The starting design is a nanobody against the UPF0231 protein VSAL_I2591 of Aliivibrio salmonicida. Its three complementarity-determining regions (CDRs) lie across several target strands and neighboring helices. Nothing here has been made or tested: structures and binding effects alike are predictions.

Target: MDYEFKKNTLDGTYHANFSMGHEAMGRWLVEDVAKDTELLAELYKQIAAVKNTQDEWKLSGKVMTLVLTDQEVIVQENALFENSEEEFEEDIHIYDDECISVCGLEDFETMLQSWEAFIRRF

Starting binder: EVQLVESGGGLVQPGGSLRLSCAASGFIFRNQWMSWVRQAPGKGLEWIGRILLEGYTSYNPSLKSLVTISRDNSKNTLYLQMNSLRAEDTATYYCARNKLYSTELDYWGQGTTVTVSS

Co-folded model of the target and the binder:
């Protein structure tokens, strides 16, 4: 998973460009995390809490749901998460790659640290 | 409809190896955590392990040196590789689907029987 962070100097908005298959992670980061330092602190706490366990931790944001485990992290659109019931399992068009992103827990933690350092400069 | 069909069970000698398969249909396989569970005759269910979306695995600590779980998302198939089999590994082996991003299991196959005997 590769990423690049930018601030639009014309309108002051933040953008995150993620590698193919990880666009949902970028949308979650900009839209649900943004500059929320209390959320960042909670995320670091929960990352530490899932390490060396078989447990998962879930966080529902405005648009996306985050799932943390010891090994992998999933970001998924709330509509797909809510529509995970059997009646939608036959319609594979709902579960396209633009709606879900998966990465390793260490890569996720490193990405959050990079985001925090980036937003701190502004 | 969700279906899980195990295969590859049978009679194997002690010290032998066996690979079980589970064919999945009726759901988006690549978006589901999957698990293996076994039940020895006259005993309760024993969780073997699970596999996550990117192929990361978690195992029952007592079994982790004996088993390997893998998946092939292009074939909608889950695998259990077992090595150095012993008589105590005689059991019915079940493929199961986890509830979405959960340790709970919502669908089970009918199971395949493995017998380890001389």
């Amino acid at each position: 998973m590769d990423y690049e962070f930018k601030k639009n100097t014309l309108d002051g908005t933040y953008h995150a460009n993620f590698s193919m298959g990880h666009e949902a992670m970028g949308r979650w980061l900009v839209e649900d995390v943004a500059k929320d330092t209390e959320l960042l602190a909670e995320l670091y706490k929960q990352i530490a809490a899932v390490k060396n366990t078989q447990d998962e931790w879930k966080l529902s944001g405005k648009v996306m749901t985050l799932v943390l485990t010891d090994q992998e992290v999933i970001v998924q659109e709330n509509a797909l998460f809510e529509n995970s019931e059997e009646e939608f399992e036959e319609d594979i068009h709902i579960y396209d790659d633009e709606c879900i992103s998966v990465c390793g827990l260490e890569d996720f933690e490193t990405m959050l640290q990079s985001w925090e350092a980036f937003i701190r400069r502004f | 409809e969700v279906q899980l069909v195990e295969s590859g069970g049978g009679l194997v000698q002690p010290g032998g190896s066996l690979r079980l398969s589970c064919a999945a249909s009726g759901f988006i396989f690549r978006n589901q955590w999957m698990s293996w569970v076994r039940q020895a005759p006259g005993k309760g269910l024993e969780w073997i392990g699970r596999i996550l979306l990117e192929g990361y695995t978690s195992y029952n600590p007592s079994l982790k040196s004996l088993v390997t779980i893998s998946r092939d998302n292009s074939k909608n198939t889950l695998y259990l590789q077992m090595n150095s089999l012993r008589a105590e590994d005689t059991a019915t082996y079940y493929c199961a689907r986890n509830k979405l991003y959960s340790t709970e299991l919502d669908y089970w196959g009918q199971g395949t029987t493995v017998t380890v005997s001389s």

Numbering is sequential along each chain, not by an antibody scheme. In CDR1, binder Trp33 rests on target Thr69 and Ile74 and hydrogen-bonds to Glu72. CDR2 runs along target Gln71 and Glu72, while CDR3 reaches Lys58, Val67 and Phe81. Each step mutates the best design so far, called the parent.

## Step 1: p.Tyr56Gln

Binder Tyr56, in CDR2, lies against target Gln71 and Glu72. The p.Tyr56Gln variant is dropped, with far worse predicted binding. No reliable pose emerges, so loss of the ring's broad surface is only a plausible cause.

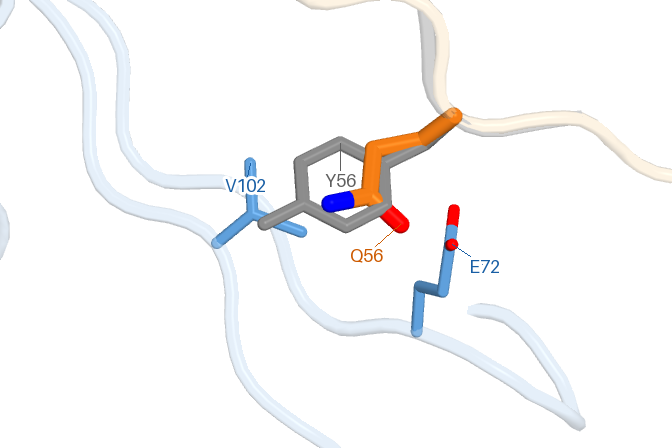
Mutation p.Tyr56Gln, with the old binder overlaid on the new pose: old side chain gray, new orange, target Glu72 and Val102 blue. Dashes in these pictures mark polar contacts in a single prediction; the text goes by what most predictions agree on, which may be fewer bonds.

## Step 2: p.Tyr101His

Binder Tyr101, in CDR3, contacts target Val67, Ile74 and Phe81 and hydrogen-bonds to Gln76. The change to histidine seems to hurt predicted binding. Its placement is uncertain, but a smaller, more polar ring probably covers this hydrophobic patch poorly.

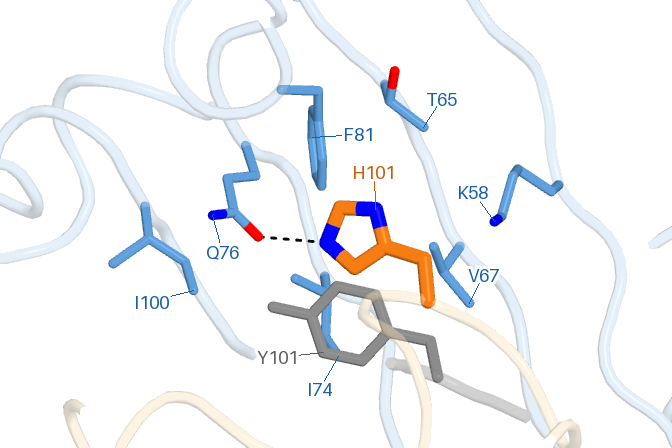
Mutation p.Tyr101His among target Val67, Ile74, Gln76 and Phe81.

## Step 3: p.Ser58Arg

Binder Ser58, in CDR2, hydrogen-bonds to target Gln71. If p.Ser58Arg goes ahead, the parent is expected to remain slightly the better binder. The variant cannot be placed reliably; arginine may be too long for serine's role.

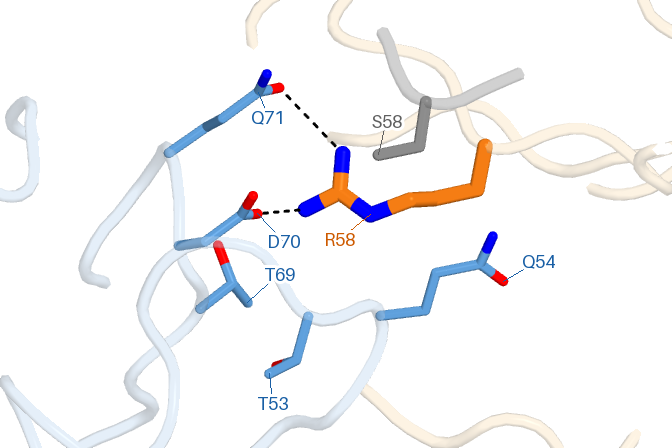
Mutation p.Ser58Arg near target Gln54 and Gln71.

## Step 4: p.Thr103Asn

Binder Thr103, in CDR3, grazes target Gln54 and Glu56. Asparagine is likely a wash for predicted binding and is not kept. It hydrogen-bonds to target Glu56 and the Gln54 backbone, but binder Trp33 loses its bond to target Glu72, perhaps offsetting the gain.

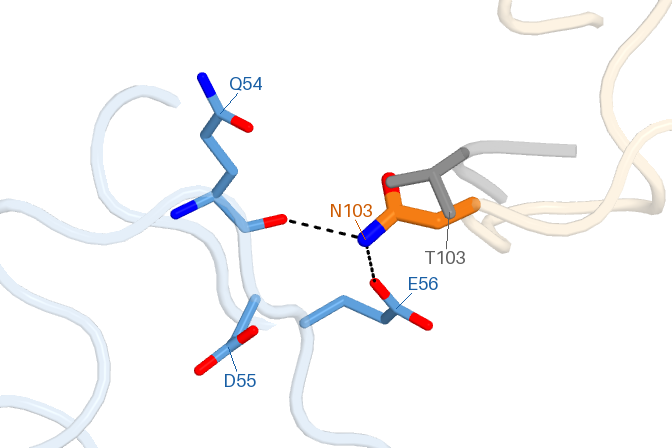
Mutation p.Thr103Asn beside target Gln54, Asp55 and Glu56.

## Step 5: p.Tyr56Arg

Arginine now replaces the binder ring that covers target Gln71 and Glu72. The variant is predicted to bind far worse and is discarded. Its pose is unresolved; a positive charge apparently cannot substitute for the ring, despite the nearby glutamate.

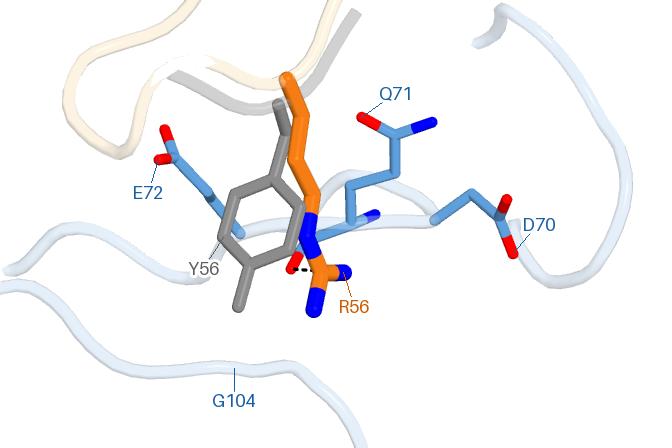
Mutation p.Tyr56Arg near target Asp70, Gln71 and Glu72.

## Step 6: p.Glu54Ser

Binder Glu54, in CDR2, touches target Val102 and makes a backbone hydrogen bond to target Glu72. The change to serine seems to help predicted binding and enters the parent. Serine keeps that bond and adds one from its side chain, while binder Arg30 gains a salt bridge to target Asp97. Placing a hydroxyl beside target Glu72, instead of another acid, probably also relieves repulsion.

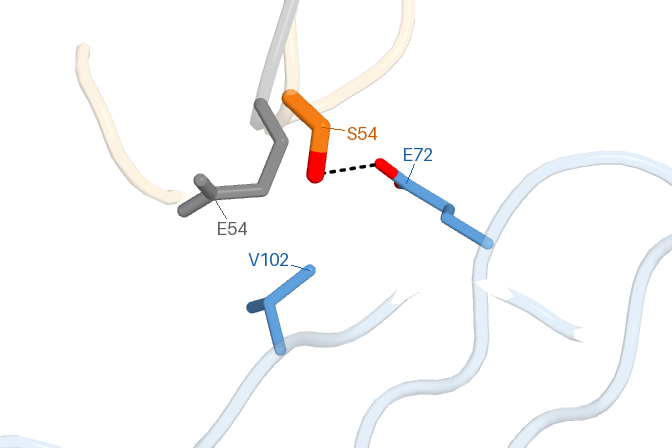
Mutation p.Glu54Ser beside target Glu72 and Val102.

## Step 7: p.Gln32Arg

Binder Gln32, in CDR1, has no steady target contact. With p.Gln32Arg, the parent is only matched in predicted binding, so it stays. Binder Arg32 and Arg97 both form salt bridges to target Glu89, and the contacts do not explain why this brings no benefit.

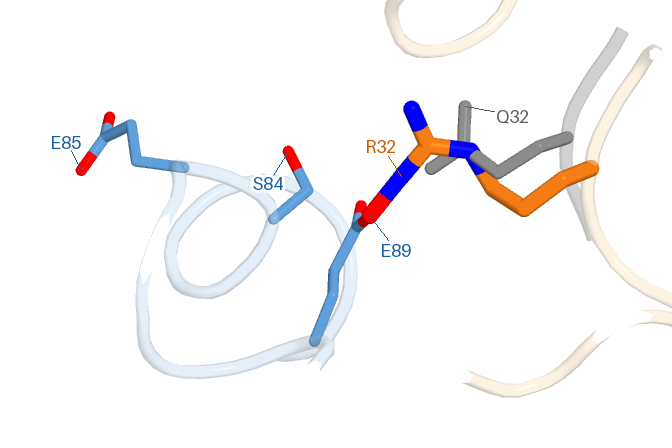
Mutation p.Gln32Arg near target Ser84, Glu85 and Glu89.

## Step 8: p.Leu52Asn

Binder Leu52, in CDR2, leans on target Glu72. Asparagine is likely a large setback for predicted binding. No dependable pose results; leucine's nonpolar bulk may be needed to seat the loop against the glutamate.

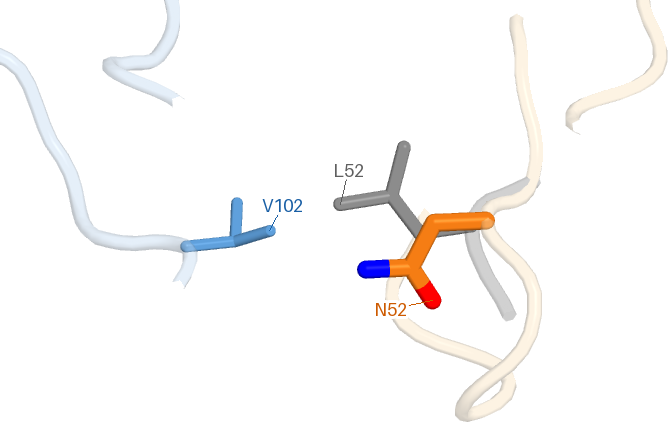
Mutation p.Leu52Asn near target Val102, with the old binder overlaid on the new pose.

## Step 9: p.Asn31Leu

Binder Asn31, in CDR1, only brushes target Phe81 and Ile100. The p.Asn31Leu variant is a keeper, predicted to bind better. Leucine settles against both residues, probably burying hydrophobic surface that the polar amide suits poorly.

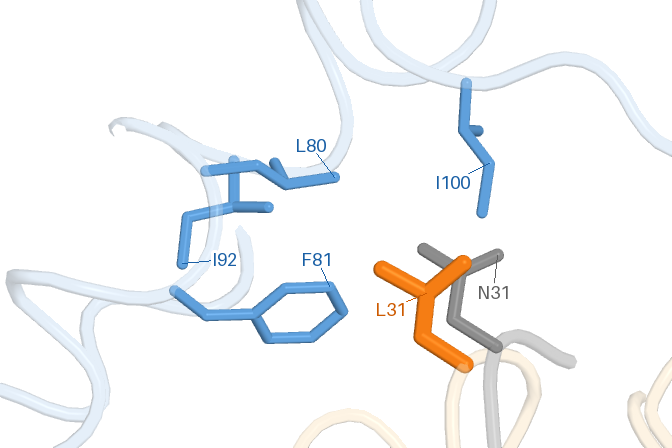
Mutation p.Asn31Leu among target Leu80, Phe81, Ile92 and Ile100.

## Step 10: p.Ser102Thr

Binder Ser102, in CDR3, sits at the fringe of target Glu56 and Lys58. The change to threonine seems to hurt computed binding. Its own contacts stay marginal, but binder Leu31, Trp33 and Arg50 lose contacts with target Phe81, Val67 and Glu56, respectively. The added methyl may disturb the fit more than new CDR1 contacts can repay.

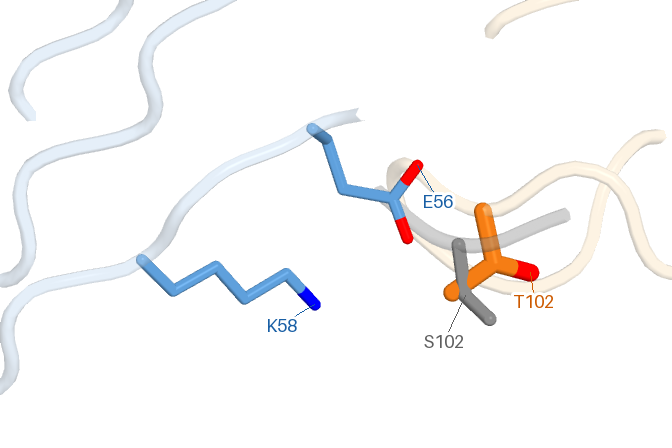
Mutation p.Ser102Thr near target Glu56 and Lys58.

## Step 11: p.Leu100Gln

Binder Leu100, in CDR3, meets target Phe81 and makes a backbone hydrogen bond to target Lys58. If glutamine takes its place, predicted binding matches that of the parent, which is retained. Both contacts survive, suggesting that neither requires a fully nonpolar side chain.

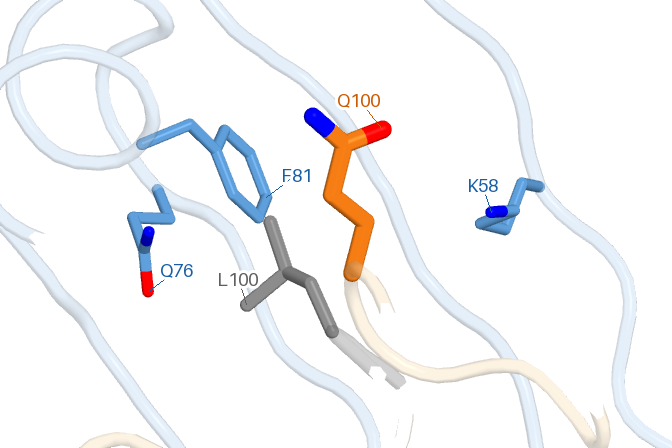
Mutation p.Leu100Gln near target Lys58, Gln76 and Phe81.

## Step 12: p.Leu53Ile

Binder Leu53, in CDR2, touches target Ile74 and makes a backbone hydrogen bond to target Glu72. Isoleucine is predicted to be a wash and is set aside. It preserves both contacts and adds target Val102, so either isomer seems to fit.

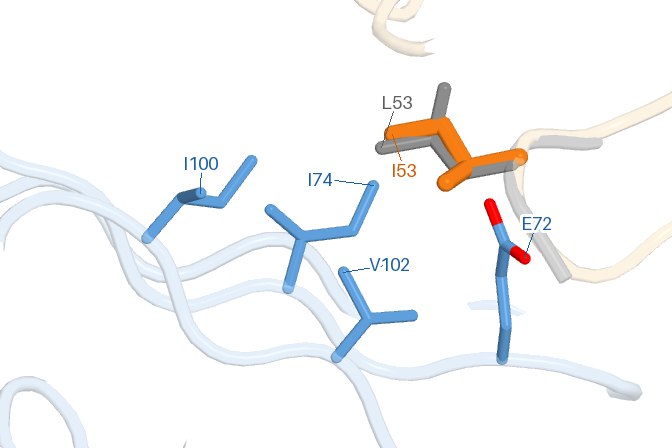
Mutation p.Leu53Ile among target Glu72, Ile74 and Val102.

## Step 13: p.Arg50Tyr

Binder Arg50, in CDR2, hydrogen-bonds to the target Gln54 backbone and forms a salt bridge with target Glu56. The p.Arg50Tyr variant is dropped, with far worse modelled binding. Tyrosine scarcely reaches Gln54 and makes neither bond, probably because it lacks arginine's charge and flexible reach.

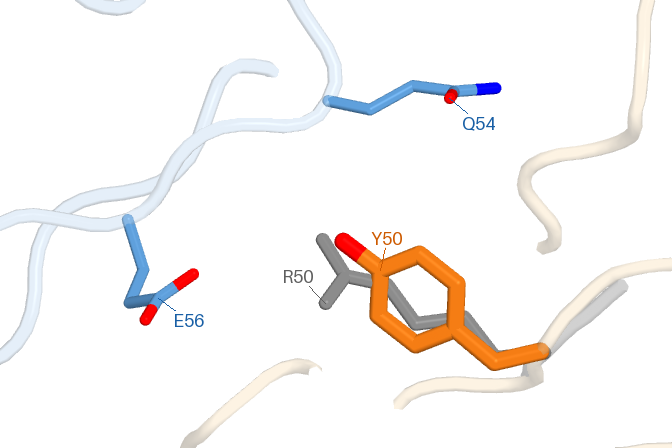
Mutation p.Arg50Tyr near target Gln54 and Glu56.

## Step 14: p.Gln32Arg

In the parent, which now carries Leu31, binder Gln32 lightly touches target Phe81. The change to arginine seems to help predicted binding slightly and is kept. Arg32 lies against target Glu85 and forms a salt bridge with it. Neighboring Leu31, the only sequence difference from step 7, may position it more usefully.

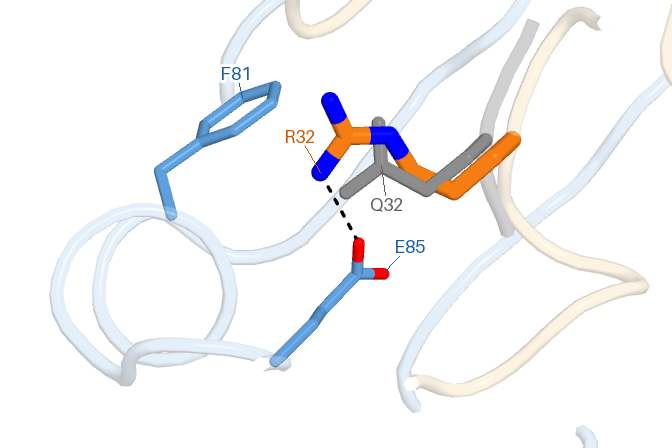
Mutation p.Gln32Arg near target Phe81 and Glu85.

## Step 15: p.Tyr56Leu

Binder Tyr56 still covers target Gln71 and Glu72. If p.Tyr56Leu goes ahead, the parent probably remains the better predicted binder, so it stands. Leucine retains only the Gln71 contact and the pose shifts, suggesting that hydrophobicity alone cannot replace the ring.

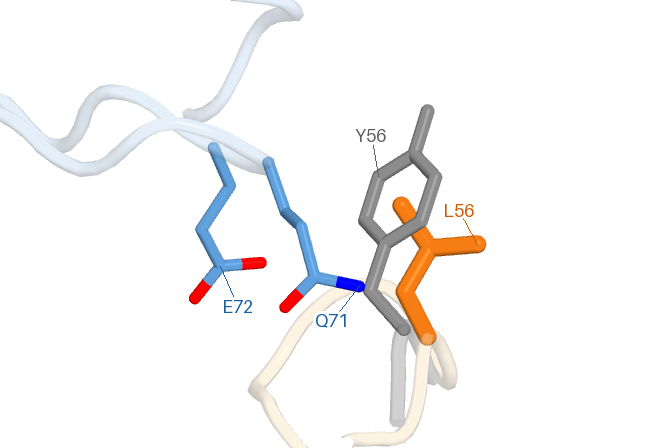
Mutation p.Tyr56Leu beside target Gln71 and Glu72.

## Step 16: p.Thr103Asn

Binder Thr103 still skims target Gln54 and Glu56. In this parent, p.Thr103Asn is a predicted improvement and is adopted. Asparagine hydrogen-bonds to the target Gln54 backbone. Binder Trp33 keeps its bond to target Glu72 this time, which may explain the contrast with step 4.

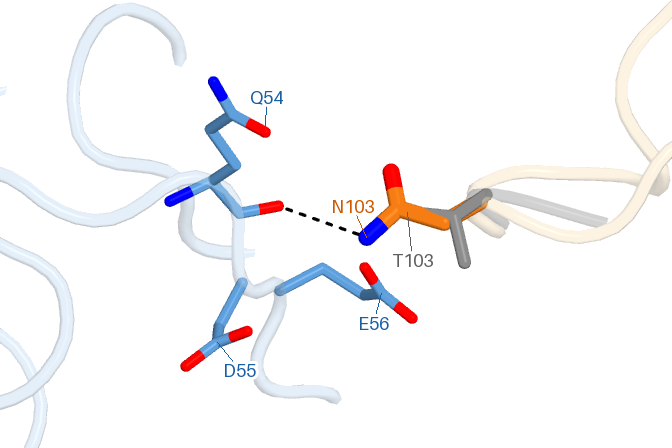
Mutation p.Thr103Asn with target Gln54, Asp55 and Glu56.

## The resulting design

The best design combines p.Asn31Leu, p.Gln32Arg, p.Glu54Ser and p.Thr103Asn. Its predicted binding is far better than that of the starting design, although confidence in the modelled interface is moderate.

Final binder: EVQLVESGGGLVQPGGSLRLSCAASGFIFRLRWMSWVRQAPGKGLEWIGRILLSGYTSYNPSLKSLVTISRDNSKNTLYLQMNSLRAEDTATYYCARNKLYSNELDYWGQGTTVTVSS

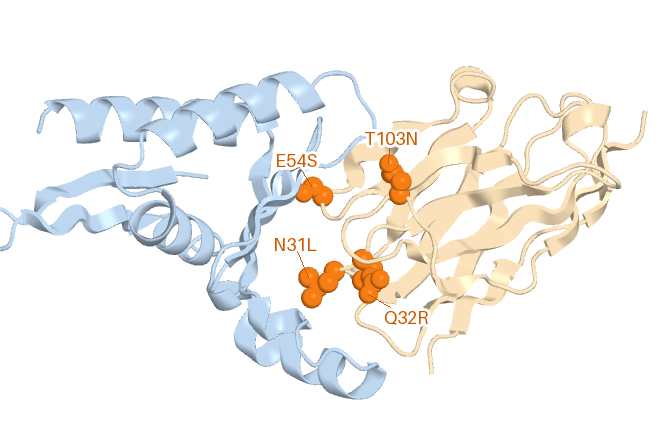
The final complex, with the target pale blue, the binder pale orange and the mutated side chains as orange spheres.

The predictions favor a binder that surrounds target Glu72 with packing and hydrogen bonds: Trp33, Leu52, a small hydroxyl at position 54 and the tyrosine ring at 56. The target's hydrophobic patch of Val67, Ile74, Phe81 and Ile100 suits binder Tyr101, Leu31 and either leucine or isoleucine at 53, while position 100 tolerates glutamine.

Near target Gln54, the favored binder residues are Arg50 and Asn103, both of which bond to its backbone. Binder Arg32 adds a little, although its salt bridge is not among the final contacts. Both Arg32 and Asn103 help only after other mutations are in place.

On the binder, the predictions disfavor an acid at 54, asparagine at 31 or 52, histidine at 101, tyrosine at 50 and loss of the ring at 56. They also favor keeping the small serines at 102 and, more weakly, 58.